# Substitutions in an antibody against a phage head closure protein

The surface this antibody covers is a patch of β-strands and neighbouring loops on a phage head closure protein from Eubacteriales. Hydrophobic side chains lie there among lysines and glutamates. All structures and binding outcomes described here are computer predictions, not measurements.

Target sequence: MWCDTLELGKLEIAVNDNGVEEETITTREVFCNEKSVTTNEYYQSSQNGNEIKIIFEVKQIDYEKEQFVLYENETYKIIRTYKTNSEDIELHCALKEGLA

Starting antibody Fv: VH: QVQLQESGPGLVKPSQTLSLTCSFSGFSFSNPYLEIGWIRQPSGKGLEWLAYIDADNFKEYNPSLKSRLTISKDTSKNQVSLKITSVTAADTAVYFCARIIYRLFAYWGQGTLVTVSS VL: DIQMTQSTSSLSASVGDRVTITCRASQRIDKYLAWYQQKPGKAVKLLIYYATKLYSGVPSRFSGSGSGTDYTLTISSLQQEDFATYFCQQNYDYPLTFGQGTKLEIK

Modelled complex:
């Protein structure tokens, strides 16, 4: 049931008032599958040594190649995506430490 | 002032491990979004992305080379290292490090030539 | 893997000319396309990202266009300092991949 939400975060390049480039994160809220909020350590990105902490399922039309998920006051990096069917996509995420 | 500088051995014999270091200034891993990557360019050829590492030690490798690559960082020294094992003549290239912003190579070092030869 | 093709390996042009360099992706990349400038002995410079957006500090004579699989870099009035090799790069998906480069030479 698509009752839960998360924020997708996209890193963007901007130039500040001093003419210096700076990174900003733009976020937007999307529905996610509640069943996909569980932590799943079996999903390592594995040959890289990275650990997947959580998997979110969202609609493919809602995913626009964002790099981050903000969920329950944690920030996650999206390390892999898997299209599970014609409409849905899983976001396999590692915890982005130092932001929480 | 953002700067990156590569250092490497210049010459490496076949089958040995190639070790490269990227030293940078003007930014640091205190930025939680910092990513540093490696790209190489064989003589007269195109550019090939090799790997990156971020502030949280998250890593990606080019799958064609992954079994031979190791990327690591030393946050206190503002350095990122790349090792390539079991080198051959095909690994002869100019090696660059770069600051990555969302899969874009925003700032590059000057490059360092590594030659694999007996 | 997404292959990037720059069909022209070199171009000759004169100062003041309008130059167009092309790049084709092996699949749709939805404007996740960047252009870089490389000169011997110099650091590579990012020129254009998201197909059309000018990176900070890049002269306005540079512009990018395209969508889907086909992209172009245009230099509207070539300057002496613009003679270099130009690469496209897709940032749509890993592994990140580059075109083979187009060398712009003085006529």
């Amino acid at each position: 049931m698509w009752c839960d939400t998360l924020e997708l975060g996209k890193l963007e390049i901007a130039v500040n008032d001093n003419g210096v480039e700076e990174e900003t994160i733009t976020t937007r809220e999307v529905f996610c599958n509640e069943k996909s909020v569980t932590t799943n350590e079996y999903y390592q990105s594995s040959q890289n040594g990275n650990e997947i902490k959580i998997i979110f399922e969202v609609k493919q039309i809602d995913y626009e190649k964002e790099q981050f998920v903000l969920y329950e006051n944690e920030t996650y990096k999206i390390i892999r995506t898997y299209k599970t069917n014609s409409e849905d996509i899983e976001l396999h995420c590692a915890l982005k430490e130092g932001l929480a | 002032q953002v700067q990156l500088q590569e250092s490497g051995p210049g010459l490496v014999k076949p089958s040995q491990t190639l070790s490269l270091t990227c030293s940078f200034s003007g930014f640091s891993f205190s930025n939680p979004y910092l990513e540093i990557g490696w790209i190489r360019q064989p003589s007269g050829k195109g550019l090939e992305w090799l790997a990156y590492i971020d502030a949280d030690n998250f890593k990606e490798y080019n799958p064609s080379l992954k079994s031979r690559l190791t990327i690591s960082k030393d946050t206190s020294k503002n350095q990122v290292s790349l090792k390539i094992t079991s080198v051959t003549a095909a690994d002869t290239a100019v090696y660059f490090c770069a600051r990555i912003i969302y899969r874009l190579f925003a700032y590059w070092g000057q490059g360092t030539l590594v030659t694999v030869s007996s | 893997d997404i292959q990037m093709t720059q069909s022209t390996s070199s171009l000759s042009a004169s100062v003041g000319d309008r130059v167009t360099i092309t790049c084709r992706a092996s699949q749709r990349i939805d404007k996740y396309l960047a252009w870089y400038q490389q000169k011997p002995g110099k650091a590579v410079k990012l020129l254009i990202y998201y197909a059309t957006k000018l990176y900070s500090g890049v002269p306005s004579r540079f512009s990018g266009s395209g969508s889907g699989t086909d992209y172009t870099l245009t230099i509207s009035s070539l300057q002496q300092e613009d003679f270099a090799t130009y690469f496209c790069q897709q940032n749509y998906d890993y592994p990140l991949t580059f075109g083979q480069g187009t060398k712009l030479e003085i006529k």

Antibody residues are marked HC (heavy chain) or LC (light chain), and numbering runs sequentially along each chain. Each mutant is compared with the parent sequence, meaning the best design at that point.

## 1. HC Arg99Lys

HC Arg99, in CDR-H3, forms a salt bridge with target Glu23. If it becomes lysine, predicted binding is comparable, and the parent sequence stays. Lysine makes the same bridge, which suggests that either positive side chain can serve.

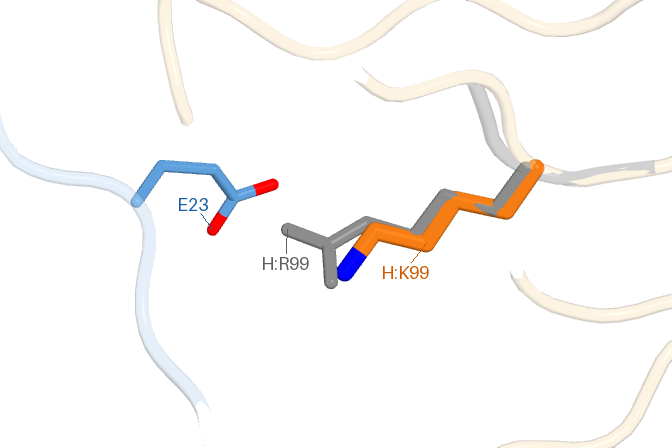
HC Arg99Lys beside target Glu23, with the old side chain gray, the new one orange and the target blue. These views use one predicted model apiece and draw its polar contacts as dashes; the text counts only contacts that most of the models share.

## 2. HC Lys59Gln and HC Glu60Gln

In CDR-H2, the backbone of HC Lys59 hydrogen-bonds to target Asn48 and Asn50, while HC Glu60 grazes target Asn48 and Ile79. In the prediction, this pair seems to hurt binding, so it is dropped. The mutant has no reliable structure, and the old contacts do not readily explain the loss.

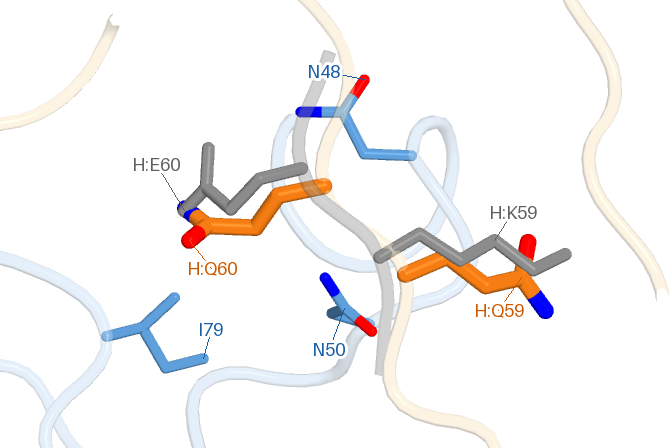
HC Lys59Gln and Glu60Gln with target Asn48, Asn50 and Ile79.

## 3. LC Tyr49Trp

The framework residue LC Tyr49 only brushes target Ile13. In the modelled complex, the tryptophan mutant binds less favorably than the parent sequence, which is retained. The larger ring cannot be placed with confidence, leaving the cause unclear.

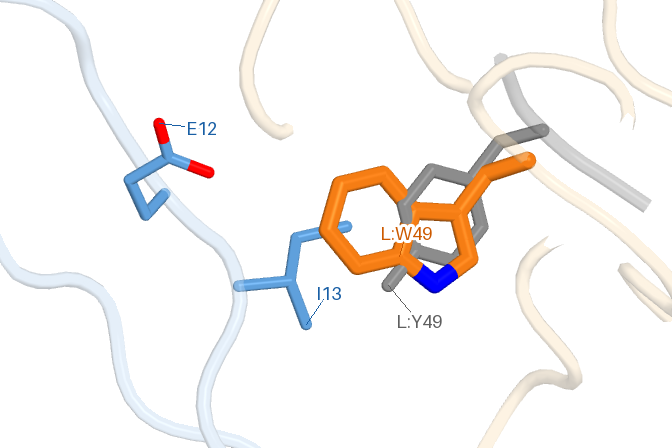
LC Tyr49Trp with target Glu12 and Ile13.

## 4. HC Asp54Tyr and LC Ser56Met

HC Asp54, in CDR-H2, forms salt bridges with target Lys77 and Lys96. LC Ser56, in CDR-L2, lightly contacts target Val15 and Gly19. Together the substitutions are predicted to be highly detrimental and are discarded. No dependable structure emerges. Removing the charge between the lysines is a plausible cause, though the methionine may contribute.

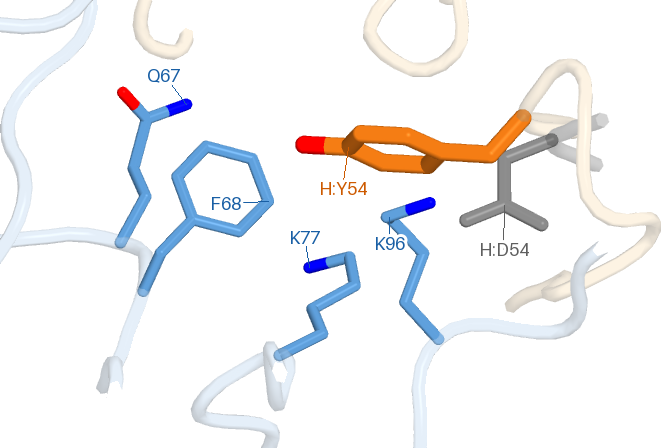
HC Asp54Tyr with target Gln67, Phe68, Lys77 and Lys96.

## 5. HC Tyr33Leu and HC Asp54Tyr

HC Tyr33, in CDR-H1, rests against target Ile25, Phe68 and Lys96, and HC Asp54 pairs with target Lys77 and Lys96. If both substitutions are made, binding is expected to be far poorer, so neither is kept. The new contacts are uncertain. An aromatic ring and a negative charge leave their sites together, and either loss could matter.

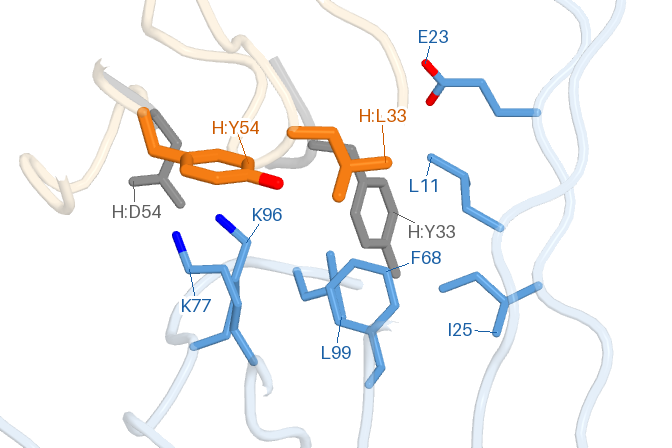
HC Tyr33Leu and Asp54Tyr with target residues including Ile25, Phe68, Lys77 and Lys96.

## 6. HC Glu35Asp and HC Asp56Leu

HC Glu35, in CDR-H1, forms a salt bridge with target Lys77. HC Asp56, in CDR-H2, lies against target Lys96, pairs with its charge and hydrogen-bonds to the backbone of target Glu97. This combination seems to hurt predicted binding badly and is set aside. With no trustworthy geometry, both shortening one acid and removing the other remain suspects.

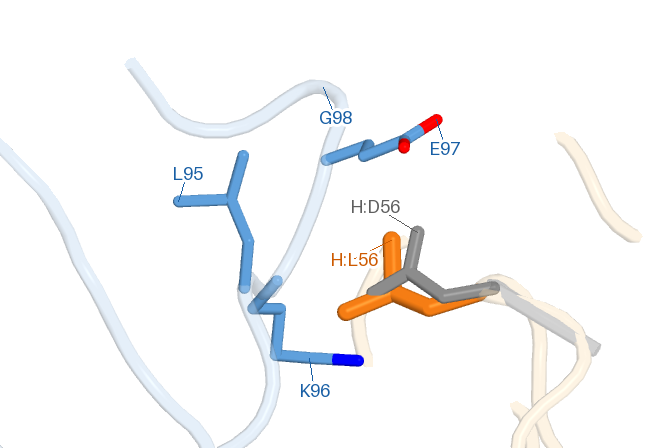
HC Asp56Leu, overlaid on the earlier design's pose, with target Leu95, Lys96, Glu97 and Gly98.

## 7. HC Tyr33Phe and HC Glu60Tyr

HC Tyr33 contacts target Ile25, Phe68 and Lys96, whereas HC Glu60 hardly reaches target Asn48 and Ile79. As modelled, this mutant binds less favorably than the parent sequence and is not adopted. Its placement is unresolved, so the cost could come from the missing hydroxyl at HC 33, the exchange of acid for ring at HC 60, or both.

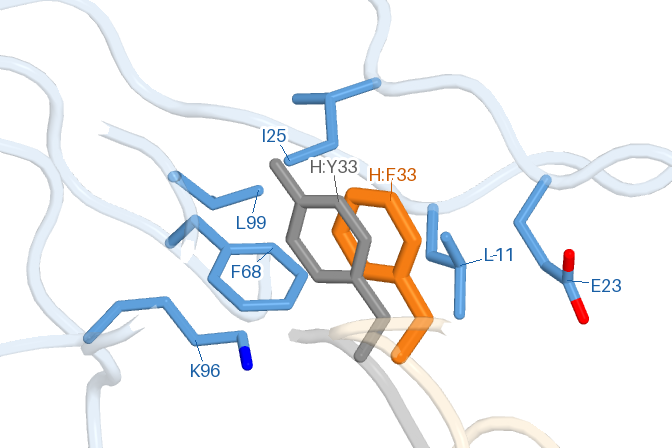
HC Tyr33Phe with target residues including Ile25, Phe68 and Lys96.

## 8. HC Asp56Leu

HC Asp56, the partner of target Lys96 and the Glu97 backbone, now changes alone. Leucine is predicted to be strongly detrimental, and aspartate stays. Although the complex is poorly defined, leucine can supply neither a salt bridge nor a side-chain hydrogen bond, which probably explains the loss. This substitution could by itself account for mutant 6.

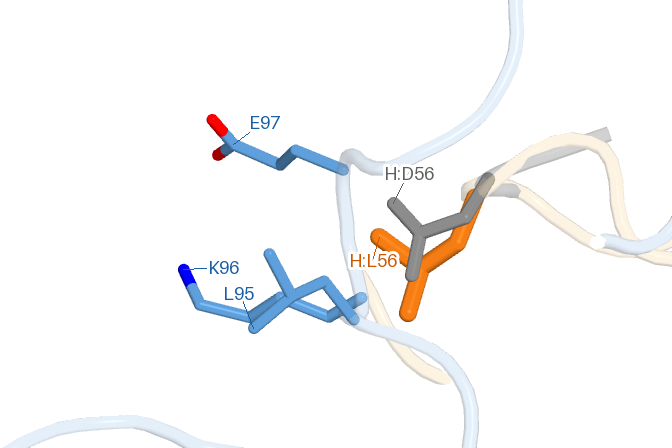
HC Asp56Leu with target Leu95, Lys96 and Glu97.

## 9. HC Tyr33Phe and HC Asp56Lys

HC Tyr33 and HC Asp56 both lean on target Lys96. If they become phenylalanine and lysine, computed binding is much poorer, and the parent sequence stands. No firm arrangement is predicted. A positive charge facing target Lys96 would plausibly turn attraction into repulsion, but the phenylalanine's share is unknown.

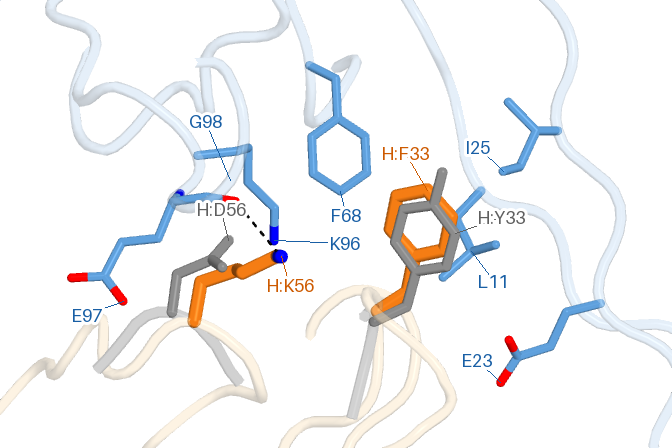
HC Tyr33Phe and Asp56Lys with target residues including Phe68, Lys96 and Glu97.

## 10. HC Ile101Val

HC Ile101, in CDR-H3, sits against target Leu11, Ile13 and Glu23. Trimming it to valine seems not to matter for predicted binding, so isoleucine remains. Valine reaches the same residues, suggesting that a smaller branched hydrophobic side chain covers this patch adequately.

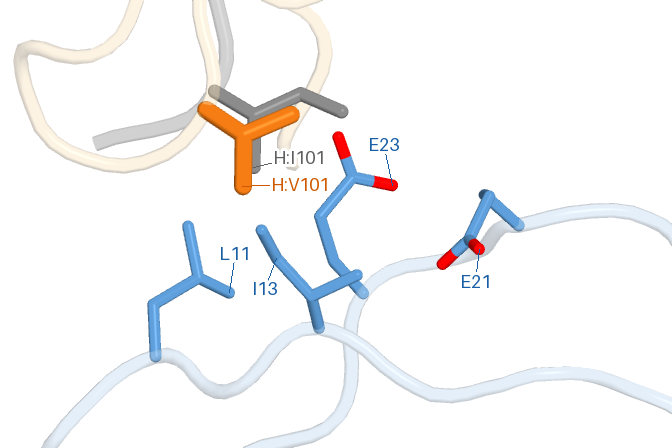
HC Ile101Val with target Leu11, Ile13, Glu21 and Glu23.

## 11. HC Arg99Asn

HC Arg99 supplies the positive charge opposite target Glu23. In the computed complex, the asparagine mutant binds far less favorably than the parent sequence and is discarded. Its contacts cannot be assigned, but a short, neutral amide cannot preserve the salt bridge as lysine does, and that is the likely cost.

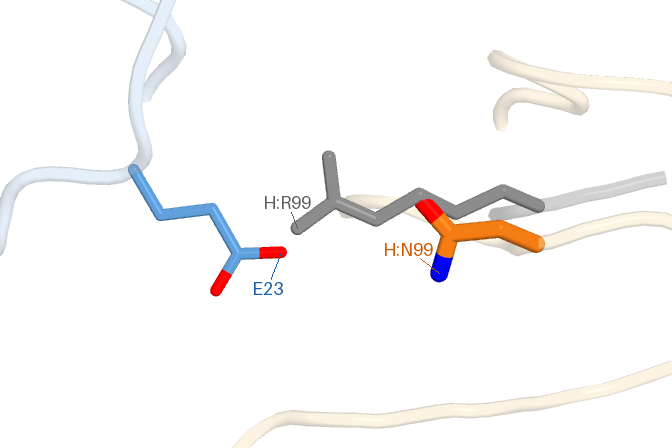
HC Arg99Asn with target Glu23.

## 12. HC Asp54Thr

HC Asp54 bridges target Lys77 and Lys96. Threonine here is expected to be very detrimental to binding and is not carried forward. The structure is uncertain, but this single substitution isolates the position. Even a small polar replacement fares badly, which points to the lost charge more than to crowding.

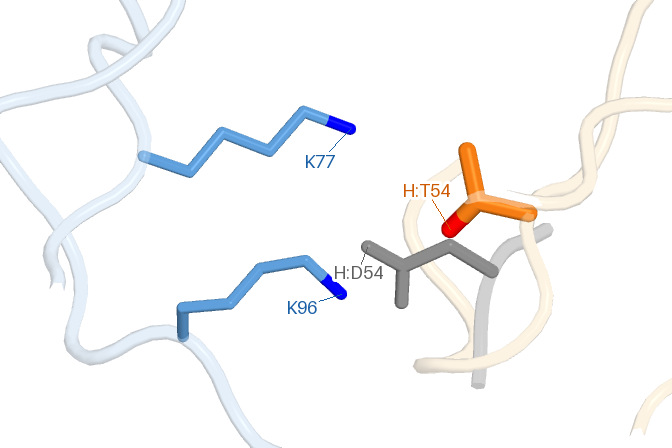
HC Asp54Thr with target Lys77 and Lys96.

## 13. HC Arg99Tyr

HC Arg99 is still paired with target Glu23. If tyrosine takes its place, binding is predicted to be far poorer, so arginine stays. No clear binding geometry results. A large neutral residue fails as a small one does, while lysine is tolerated, so positive charge appears to be the requirement.

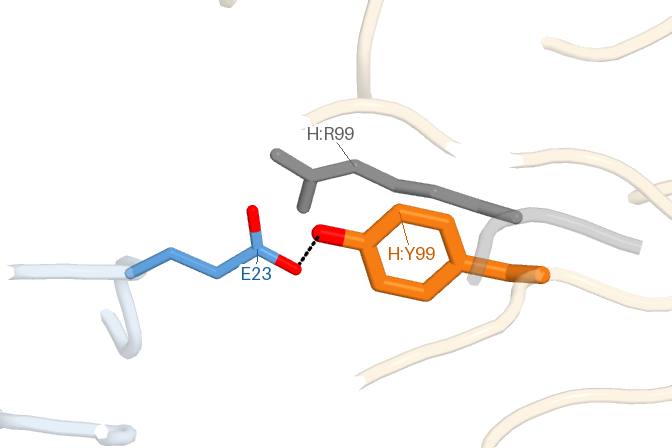
HC Arg99Tyr with target Glu23.

## 14. HC Arg99Lys and HC Tyr102Gly

In CDR-H3, HC Arg99 pairs with target Glu23, while HC Tyr102 lies against target Leu11 and Gln67 and hydrogen-bonds to the backbone of target Lys65. The two substitutions seem to help predicted binding, and this mutant becomes the parent sequence.

HC Lys99 keeps the salt bridge, and HC Gly102 just skims target Leu11. Elsewhere, HC Arg103 no longer sits close to the like charge of target Lys65, and the LC Ser56 backbone gains a hydrogen bond to target Glu21. Since HC Arg99Lys alone is neutral, glycine probably drives the gain, perhaps by letting the loop settle with less repulsion.

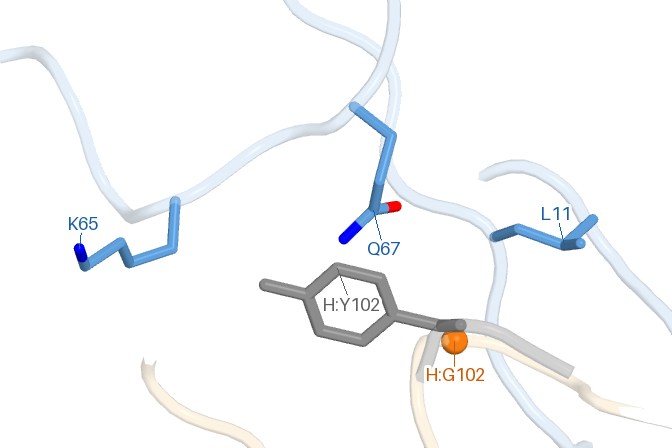
HC Tyr102Gly with target Leu11, Lys65 and Gln67.

## 15. LC Tyr55Arg

LC Tyr55, in CDR-L2, rests on target Ile13 and Glu21. In the modelled complex, the arginine mutant binds far more favorably than the parent sequence and replaces it.

LC Arg55 lies along target Glu21 and forms a salt bridge with it. The position gives up its packing against target Ile13, and LC Ser56 loses its contacts with target Glu21. Giving this glutamate a positive partner apparently outweighs those losses.

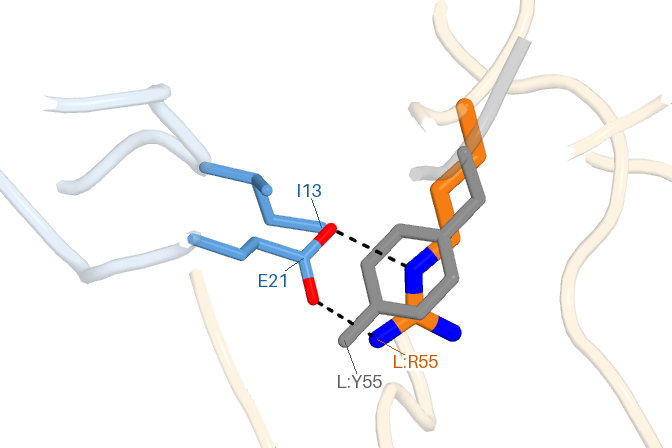
LC Tyr55Arg with target Ile13 and Glu21.

## 16. HC Glu35Asp and LC Tyr32Phe

HC Glu35 pairs with target Lys77. LC Tyr32, in CDR-L1, lies against target Lys65 and hydrogen-bonds to target Lys10 and the Glu64 backbone. The substitutions are predicted to be neutral together and are not kept.

The shorter HC Asp35 scarcely reaches target Lys77, LC Phe32 retains only the packing, and HC Tyr33 loses its packing against target Lys96. These interactions seem dispensable here, possibly because HC Asp54 still engages both lysines.

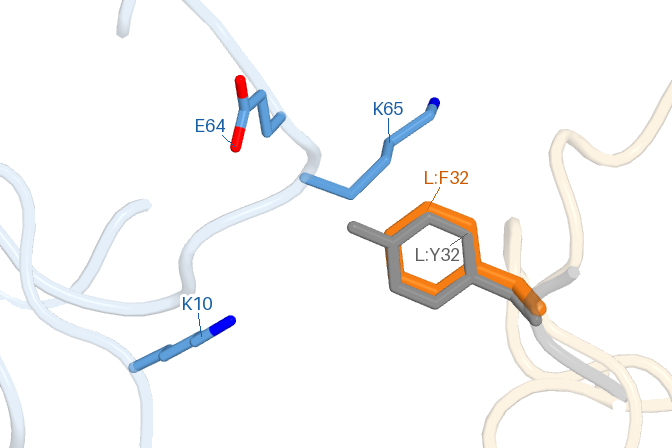
LC Tyr32Phe with target Lys10, Glu64 and Lys65.

## 17. HC Tyr52Leu and HC Asp54Arg

HC Tyr52, in CDR-H2, hydrogen-bonds to target Lys77, and HC Asp54 pairs with target Lys77 and Lys96. If both substitutions are made, expected binding is far poorer, and the parent sequence is unchanged. The mutant cannot be positioned reliably. Arginine between two lysines should be repelled, consistent with the other losses at HC 54, although the leucine's effect is not separated.

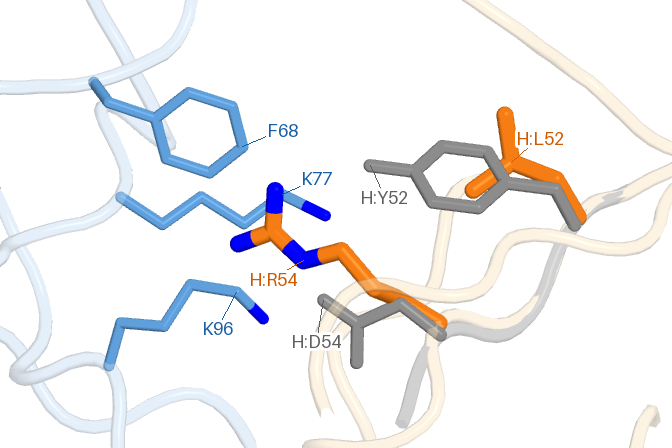
HC Asp54Arg and Tyr52Leu, overlaid on the earlier design's pose, with target Phe68, Lys77 and Lys96.

## 18. HC Gly102Asn and LC Tyr49Trp

HC Gly102 makes only glancing contact with target Leu11 and Gln67, as LC Tyr49 does with target Ile13. In the prediction, this pair seems to help binding, and both substitutions are carried forward.

HC Asn102 fits against target Leu11 and Gln67 and hydrogen-bonds to the Leu11 backbone, while LC Trp49 settles onto target Ile13. Fuller contact at these sites may explain the gain, but neither substitution earns the credit alone. LC Tyr49Trp is unfavorable in mutant 3, so either its effect depends on the surrounding sequence or the asparagine outweighs it.

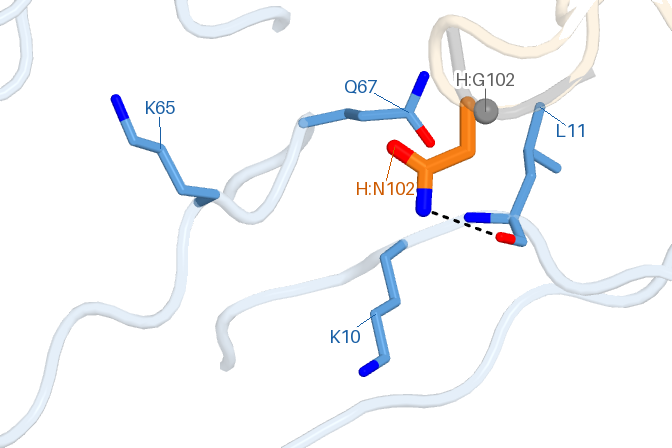
HC Gly102Asn with target Lys10, Leu11, Lys65 and Gln67.

## What this target wants from a binder

The best design is mutant 18, which carries HC Arg99Lys, HC Tyr102Asn, LC Tyr49Trp and LC Tyr55Arg relative to the start. It is predicted to bind far better than the starting antibody, with a confidently modelled interface.

Final antibody Fv: VH: QVQLQESGPGLVKPSQTLSLTCSFSGFSFSNPYLEIGWIRQPSGKGLEWLAYIDADNFKEYNPSLKSRLTISKDTSKNQVSLKITSVTAADTAVYFCAKIINRLFAYWGQGTLVTVSS VL: DIQMTQSTSSLSASVGDRVTITCRASQRIDKYLAWYQQKPGKAVKLLIWYATKLRSGVPSRFSGSGSGTDYTLTISSLQQEDFATYFCQQNYDYPLTFGQGTKLEIK

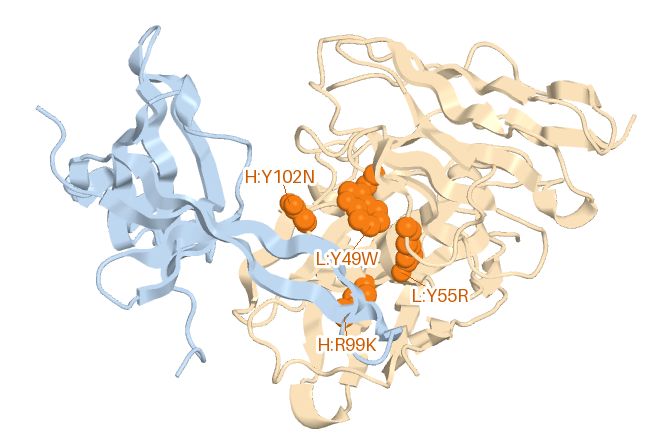
The whole final complex, with the target pale blue, the antibody pale orange and side chains that differ from the start as orange spheres.

Above all, the predictions favor complementary charges. Target Lys77 and Lys96 call for aspartate at HC 54, with another at HC 56 facing Lys96. Target Glu23 calls for arginine or lysine at HC 99, and target Glu21 for arginine at LC 55. The salt bridge from HC Glu35 appears less important.

Around these pairs, the favored design covers hydrophobic surface. HC Tyr33 lies on target Ile25 and Phe68, the untested HC Phe58 on target Ile79, and HC Ile101, for which valine also serves, on target Leu11 and Ile13. At HC 102, the predictions prefer glycine to tyrosine, and asparagine together with LC Trp49 does better still.

The changes to avoid are those that neutralize or reverse the charge at HC 54, 56 or 99, since every such mutant suffers a large predicted loss. Changes at HC 33, 59 and 60 also warrant caution, though they are tested only in pairs.